Nanobody design against an Asp23/Gls24 family protein

How can a binder grip a surface where greasy side chains lie among charges of both signs? Burying hydrocarbon is generally favorable, but covering a charged or polar group costs it its water unless a partner is supplied. This is the problem posed by a site of helix, strand and loop on the Asp23/Gls24 family envelope stress response protein from Metamycoplasma. Every structure and binding outcome here is computed, not measured.

Target sequence, possibly one domain of the protein: MNLENIKEIIISNIEMIAGIAGFRSITNDDDTKLDSRNIVIEESLEFPKILNVSIGLVLITNVSAKHIVEEIHQIITYELSKSEYVLGKLEIYIKGTK

Starting nanobody: QVQLQESGGGLVQAGGSLRLSCAASGTTSGIIMTGWYRQAPGKERELVAGILDNGVLLYADSVKGRFTISRDNAKNTVYLQMNSLKPEDTAVYYCAVSYDVVISDTSEVDYWGQGTQVTVSS

Predicted complex (target, then binder):
């Protein structure tokens, strides 16, 4: 399974999590649009087959941040377990609530 | 009970760097999140960065790309590397541990450190 397909599967599953209002760009602060394509998944330059994930997270007001963050982590590790890739860093940037 | 000892604060010029350390002692089982919060004058305490027991890293958007949280489990110590410091980073920085993920409701933090002052001059 190629890297682009794995990225798409991960993004598709994360965007379905209840309690997420959306995903903001982590590289362009002027872009206020909420889009799951703003999730960044990159192979480590130092270690082949290690994927680093960065997410600009916007939560719905009054939801459990713990459960959402844990679900994101569980989805990524589960989907990667079906592949040759392993999760490296998972960085979540808290962009706000709606 | 958990005791937290912060170190590494100080005065630095804009663009400079500091590294904060938080050593934890006592009964550390069950901790879900260890993190750094900051409180600037006239403002509420806010999350800066956190590291979860499963390795997930959390960051405030305002510090993205500039701050890095890390952990040395053998020493029960969490570090905050602060680069490219700006005057708006001026605050008292508190180490904290929680039995839950705590982002905005700091009343859910279980243990606080004493705080360390970081002052960034222009």
């Amino acid at each position: 399974m190629n890297l682009e397909n794995i990225k798409e599967i991960i993004i598709s599953n994360i965007e379905m999590i209840a309690g997420i209002a959306g995903f903001r760009s982590i590289t362009n602060d002027d872009d206020t649009k909420l889009d799951s394509r703003n999730i960044v998944i990159e192979e480590s330059l130092e270690f082949p087959k290690i994927l680093n994930v960065s997410i600009g997270l916007v939560l719905i007001t009054n939801v459990s941040a713990k459960h959402i963050v844990e679900e994101i982590h569980q989805i990524i590790t589960y989907e990667l377990s079906k592949s040759e890739y392993v999760l490296g860093k998972l960085e979540i940037y808290i962009k706000g609530t709606k | 009970q958990v005791q937290l000892q912060e170190s590494g604060g100080g005065l630095v010029q804009a663009g400079g760097s500091l590294r904060l350390s938080c050593a934890a002692s006592g009964t550390t089982s069950g901790i879900i999140m260890t993190g750094w919060y900051r409180q600037a004058p006239g403002k509420e305490r806010e999350l800066v960065a956190g590291i979860l027991d499963n390795g997930v890293l959390l960051y405030a958007d305002s510090v993205k790309g500039r701050f890095t949280i890390s952990r040395d489990n053998a020493k029960n110590t969490v570090y905050l590397q602060m680069n490219s410091l700006k005057p708006e980073d001026t605050a008292v920085y508190y180490c904290a541990v929680s039995y839950d993920v705590v982002i905005s409701d700091t009343s859910e933090v279980d243990y606080w450190g004493q705080g360390t002052q970081v002052t960034v001059s222009s």

Numbering is sequential along each chain rather than by an antibody scheme. All substitutions are in the nanobody, and target residues are identified as such. Each design is compared with the working design, the best so far, which is initially the starting nanobody.

1. What follows from p.Ile32Tyr, p.Leu57Ile and p.Asp100Glu? Ile32 in CDR1 has no steady contact. Leu57 in CDR2 rests on target Glu91 and forms backbone hydrogen bonds with target Leu90 and Ile92, while Asp100 in CDR3 lies against target Lys66. The result is a predicted gain, and this becomes the working design. Tyr32 packs against target Lys66 and Glu70, hydrogen bonding to the latter. Ile57 keeps the old contacts, and Glu100 only grazes the lysine. The new reach to the helix probably helps, though no substitution is isolated.

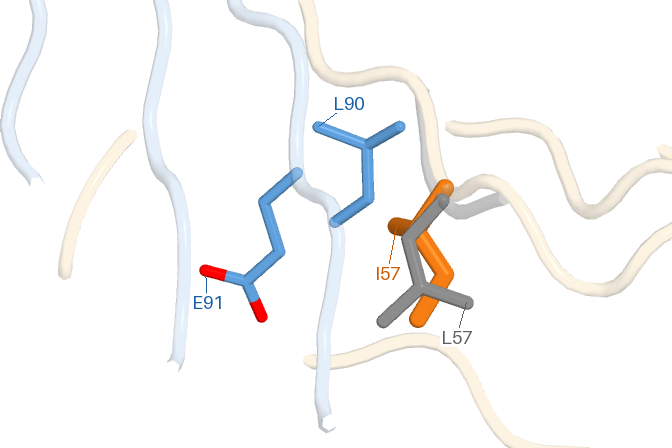
The p.Leu57Ile substitution beside target Leu90 and Glu91, with the old side chain gray, the new one orange and target residues blue. Dashes in these pictures mark polar contacts in a single prediction; the discussion ignores those that don't recur across predictions.

2. How does the nanobody fare with p.Ile57His, p.Tyr59His and p.Val101Tyr? Ile57 and Tyr59 pair with the target strand through their backbones, Tyr59 also covering target Glu91 and Tyr93. Val101 touches target Ala65 and Lys66. Predicted affinity is far lower, and the working design stands. The complex cannot be modelled with confidence, so no contacts are available to explain the loss.

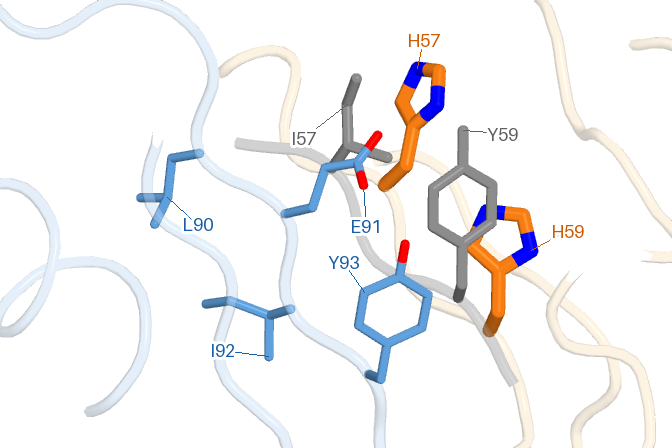
The p.Tyr59His and p.Ile57His substitutions with target Leu90, Glu91, Ile92 and Tyr93.

3. What do p.Tyr59Ala and p.Val101Asn do? Tyr59 bonds to the backbone of target Ile92 and Ile94 and covers Glu91 and Tyr93; Val101 meets target Ala65 and Lys66. The pair brings a predicted loss and is dropped. Ala59 loses target Glu91 and the bond to Ile94, nanobody Asp61 loses its own bond to Ile94, and Asn101 hardly reaches target Lys66. A partly undone strand pairing is a plausible cause.

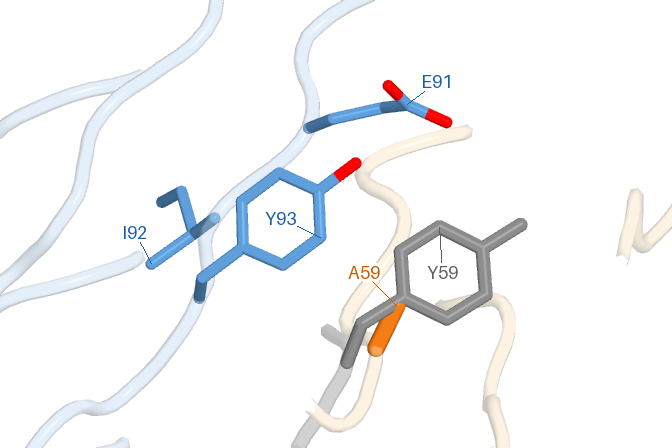
The p.Tyr59Ala substitution with target Glu91, Ile92 and Tyr93.

4. What is the effect of p.Tyr99Phe and p.Ile103Phe in CDR3? Tyr99 brushes target Lys66, and Ile103 sits against target Ala65 and Ile94. Predicted affinity is lower, so neither is kept. Phe99 has no steady contact, while Phe103 has the same partners as isoleucine. Nanobody Glu100 gains a salt bridge to target Lys66, but nanobody Leu52 leaves target Val69. These mixed changes offer no clear explanation.

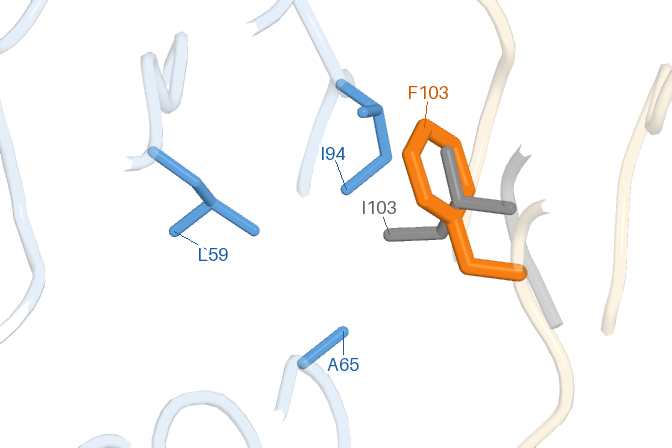
The p.Ile103Phe substitution with target Leu59, Ala65 and Ile94.

5. How do p.Ile57Ser, p.Leu58Met and p.Tyr59Val affect CDR2? The original residues pack against target Glu91 (Ile57), Ile92 (Leu58), and Glu91 and Tyr93 (Tyr59). There is a large predicted loss, and the design is set aside. Ser57 hydrogen bonds to target Glu91, Met58 shifts to target Ile94, and Val59 retains the tyrosine's partners. The backbone bonds all survive, suggesting that they are insufficient without well-fitting side chains.

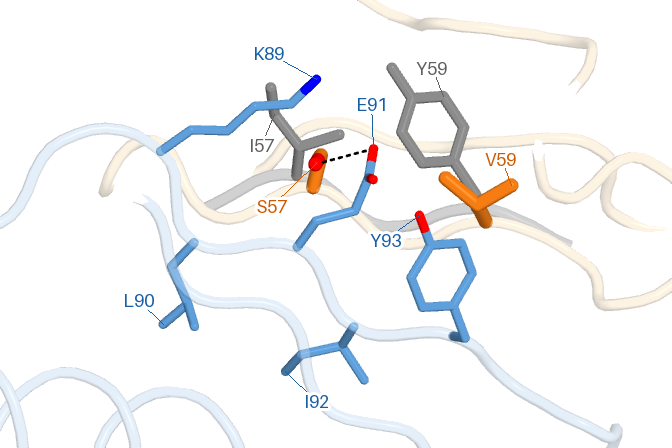
The p.Tyr59Val and p.Ile57Ser substitutions along target Lys89 to Tyr93.

6. What comes of p.Tyr32Asn, p.Ile57Val and p.Ile103Met? Tyr32 touches target Lys66 and Glu70, Ile57 lies on the target strand at Glu91, and Ile103 meets target Ala65 and Ile94. Predicted affinity falls sharply, leaving the working design in place. No reliable binding arrangement emerges. Asparagine may be too short to reach the helix, but all three loops change and the cause is unresolved.

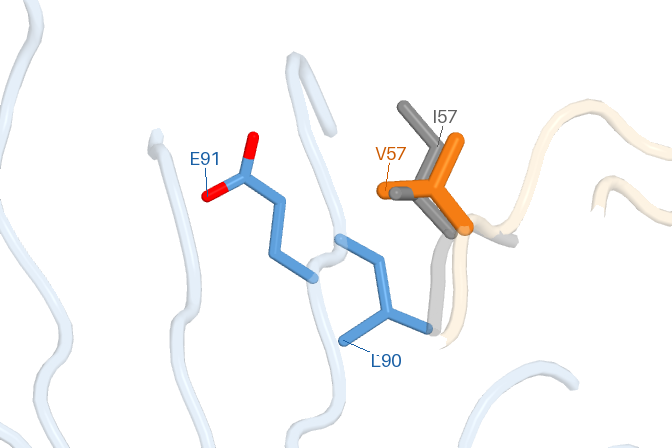
The p.Ile57Val substitution with target Leu90 and Glu91.

7. Where do p.Tyr32Ile, p.Val56Ile and p.Ile57Leu lead? Tyr32 hydrogen bonds to target Glu70, Val56 nestles among target Val69, His73, Leu90 and Ile92, and Ile57 rests on target Glu91. Predicted affinity is essentially unchanged, and the working design stays. Ile32 has no steady contact and Ile56 gives up target Ile92, but Leu57 adds target Lys89. Nanobody Asp61 switches its salt bridge from target Lys95 to Arg24. The gains and losses may simply cancel.

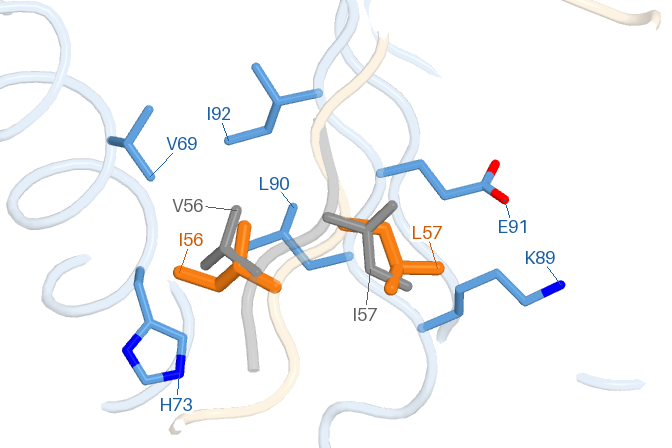
The p.Val56Ile and p.Ile57Leu substitutions with target Val69, His73 and Lys89 to Ile92.

8. What happens with p.Tyr59Asp, p.Val101Leu and p.Ile103Tyr? Tyr59 covers target Glu91 and Tyr93, Val101 touches target Ala65 and Lys66, and Ile103 meets target Ala65 and Ile94. The predicted loss is large, and all are discarded. Asp59 puts a negative charge near target Glu91, and both it and nanobody Asp61 lack the backbone bonds to target Ile94. Leu101 adds target Val69, while Tyr103 loses target Ala65. Repulsion may compound the cost of removing the ring at 59.

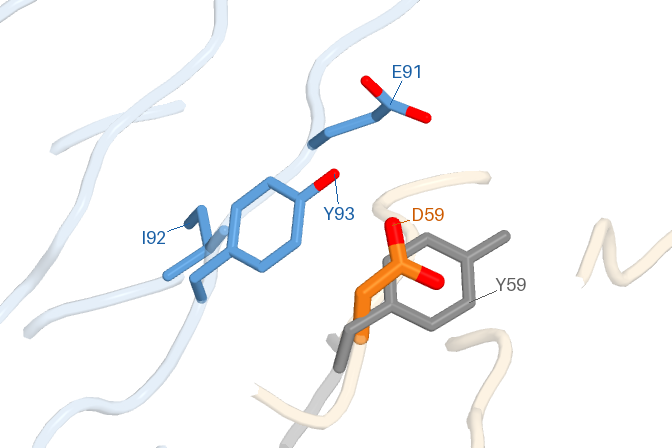
The p.Tyr59Asp substitution with target Glu91, Ile92 and Tyr93.

9. How does the complex respond to p.Asn54Leu and p.Tyr99Arg? Asn54 in CDR2 lies against target His73, and Tyr99 skims target Lys66. Predicted affinity is higher, and both pass into the working design. Leu54 contacts target Glu70 as well as His73, whereas Arg99 remains at the fringe. Leucine may cover the helix with less cost in shed water than asparagine, although the two contributions cannot be separated.

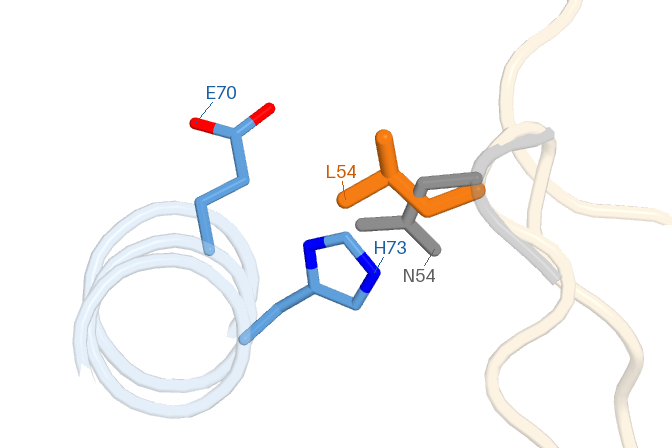
The p.Asn54Leu substitution with target Glu70 and His73.

10. What results from p.Tyr32Lys and p.Ile57Lys? Tyr32 packs against target Lys66 and Glu70, and Ile57 against target Glu91. The outcome is a predicted loss, so the lysines are not retained. Lys32 forms a salt bridge with target Glu70, but Lys57 keeps only its backbone bonds, and nanobody Leu54 and Val56 lose target Glu70 and Val69, respectively. Exposed charge pairs often yield little and may not repay the lost packing here.

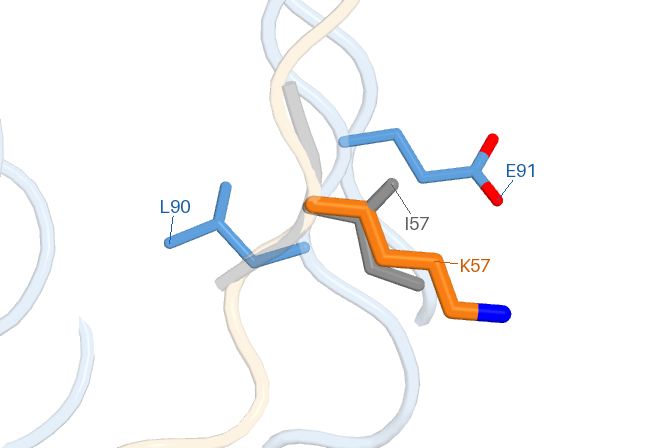
The p.Ile57Lys substitution with target Leu90 and Glu91.

11. What do p.Leu54Pro, p.Tyr59Leu and p.Glu100Gly bring? Leu54 covers target Glu70 and His73, Tyr59 pairs with the strand and packs against target Tyr93, and Glu100 grazes target Lys66. Predicted affinity is much lower, and the working design is unchanged. Pro54 scarcely meets the histidine, while Leu59 and Gly100 keep their predecessors' contacts. Reduced helix coverage could contribute, as could altered loop shapes, since proline restricts a backbone and glycine loosens it.

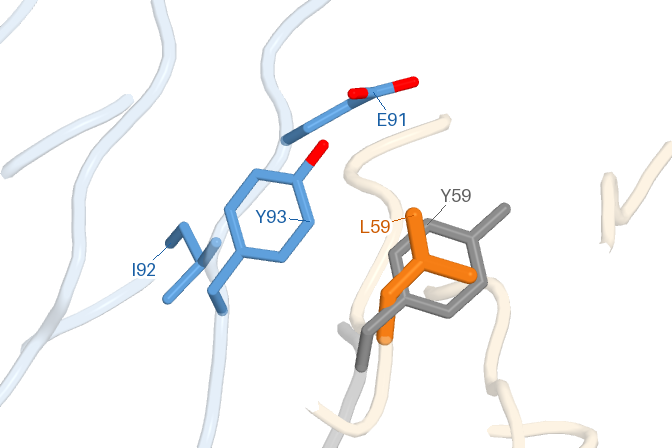
The p.Tyr59Leu substitution with target Glu91, Ile92 and Tyr93.

12. What is the outcome of p.Tyr32Arg, p.Val56Ile and p.Ile57Tyr? Tyr32 touches target Lys66 and Glu70, Val56 touches target Val69, His73, Leu90 and Ile92, and Ile57 rests on target Glu91. Together they give a predicted gain and form the new working design. Arg32 makes a salt bridge with target Glu70, Ile56 holds target His73 and Leu90, and Tyr57 spans target Lys89 and Glu91. Nanobody Leu58 picks up target Val69, and Asp61 trades its salt bridge to target Lys95 for one to Arg24. Ile56 also appears in design 7 without a net benefit, hinting that the charge pair and broad ring matter more.

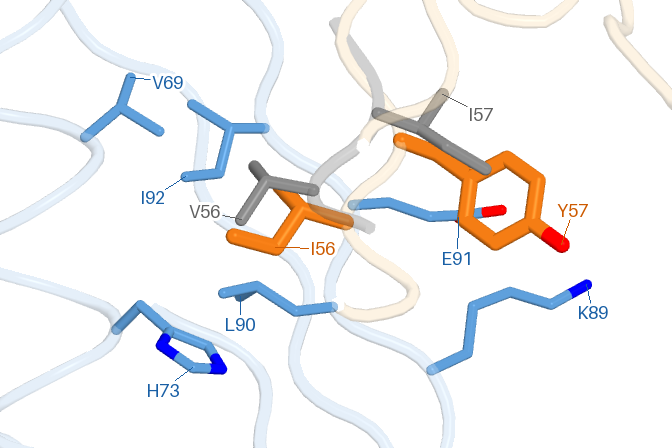
The p.Ile57Tyr and p.Val56Ile substitutions with target Val69, His73 and Lys89 to Ile92.

13. What follows from p.Tyr57Phe and p.Tyr59Ser? Tyr57 lies across target Lys89 and Glu91, and Tyr59 against target Tyr93. A large predicted loss rules the pair out. Phe57 preserves the contacts of tyrosine, whereas Ser59 keeps its backbone bonds but no longer packs against the target. Nanobody Asp61 also swings from target Arg24 to a salt bridge with Lys95. The missing ring at 59 is the likelier cause.

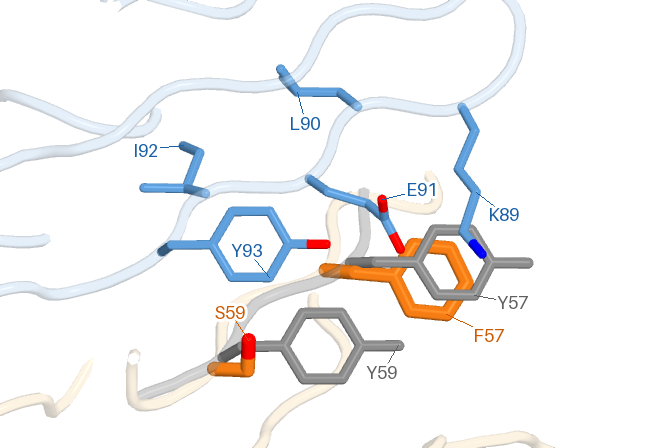
The p.Tyr57Phe and p.Tyr59Ser substitutions along target Lys89 to Tyr93.

14. How does the nanobody fare with p.Thr28Ile, p.Tyr57Ile and p.Arg99Tyr? Thr28 in CDR1 and Arg99 have no steady contacts, while Tyr57 covers target Lys89 and Glu91. Predicted affinity drops, and the working design holds. Ile28 and Tyr99 also stay clear of the target. Ile57 loses target Lys89, and nanobody Arg32 comes near the like charge of target Lys66. Either change could account for the loss.

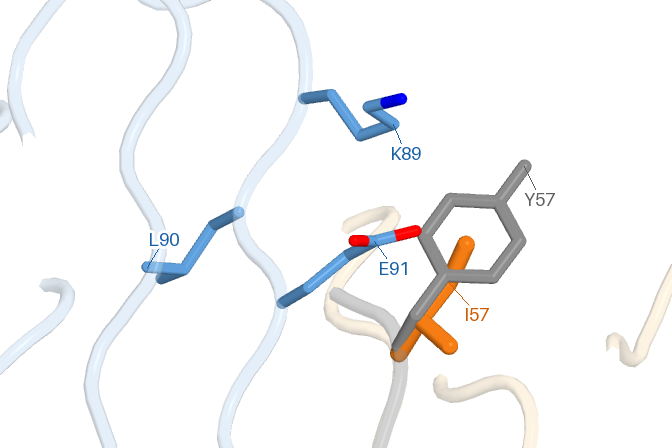
The p.Tyr57Ile substitution with target Lys89, Leu90 and Glu91.

15. What is the effect of p.Ile56Gln and p.Tyr57Lys? Ile56 sits against target His73 and Leu90, and Tyr57 against target Lys89 and Glu91. Predicted affinity is far lower, and neither is adopted. The modelled placement is too uncertain to yield contacts. A polar amide may suit the greasy patch at 56 poorly, and lysine at 57 also accompanies a loss in design 10.

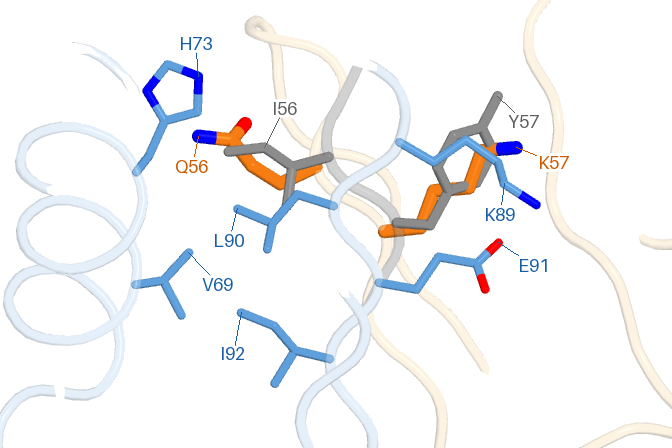
The p.Ile56Gln and p.Tyr57Lys substitutions with target Val69, His73 and Lys89 to Ile92.

16. What comes of p.Arg32Lys and p.Tyr57Leu? Arg32 pairs with target Glu70, and Tyr57 spans target Lys89 and Glu91. The answer is a predicted loss, so the working design remains. Lys32 keeps the salt bridge but sits near positively charged target Lys66, and Leu57 misses target Lys89. Repulsion and reduced coverage may both contribute.

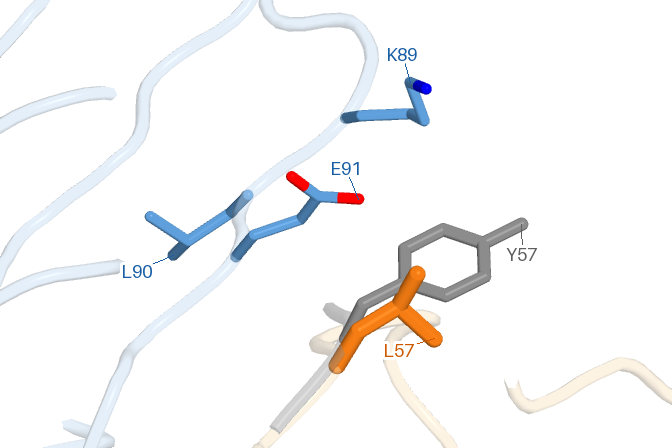
The p.Tyr57Leu substitution with target Lys89, Leu90 and Glu91.

Design 12 is the best overall, with a confidently modelled interface and far higher predicted affinity than the start. It carries p.Ile32Arg, p.Asn54Leu, p.Val56Ile, p.Leu57Tyr, p.Tyr99Arg and p.Asp100Glu.

Final nanobody: QVQLQESGGGLVQAGGSLRLSCAASGTTSGIRMTGWYRQAPGKERELVAGILDLGIYLYADSVKGRFTISRDNAKNTVYLQMNSLKPEDTAVYYCAVSREVVISDTSEVDYWGQGTQVTVSS

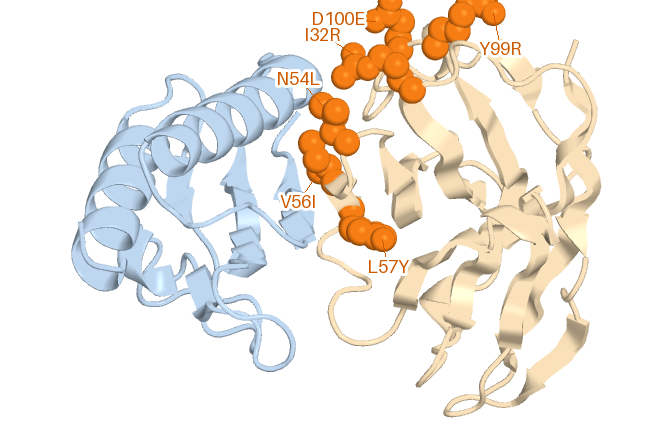
The final complex, with the target pale blue, the nanobody pale orange and side chains that differ from the start as orange spheres.

For this target, the predictions favor a CDR2 that pairs with the backbone of target Leu90, Ile92 and Ile94 and covers that strand with tyrosines at nanobody positions 57 and 59. Beside it they favor nonpolar side chains at 54, 56 and 58 against target His73, Leu90, Val69 and Ile92, with Val101 against target Lys66 and Ile103 against target Ala65 and Ile94.

Around this core, the favored design pairs nanobody Arg32 with target Glu70 and Glu100 with target Lys66. Its framework Asp61 and Lys64, never varied, pair with target Arg24 and Asp29, respectively.

The predictions argue most consistently against replacing Tyr59: every design that does so has lower predicted affinity, even when its backbone bonds persist. They also disfavor proline at 54, glutamine at 56, and lysine at 32 or 57. Because substitutions always come in groups, each of these preferences remains an inference.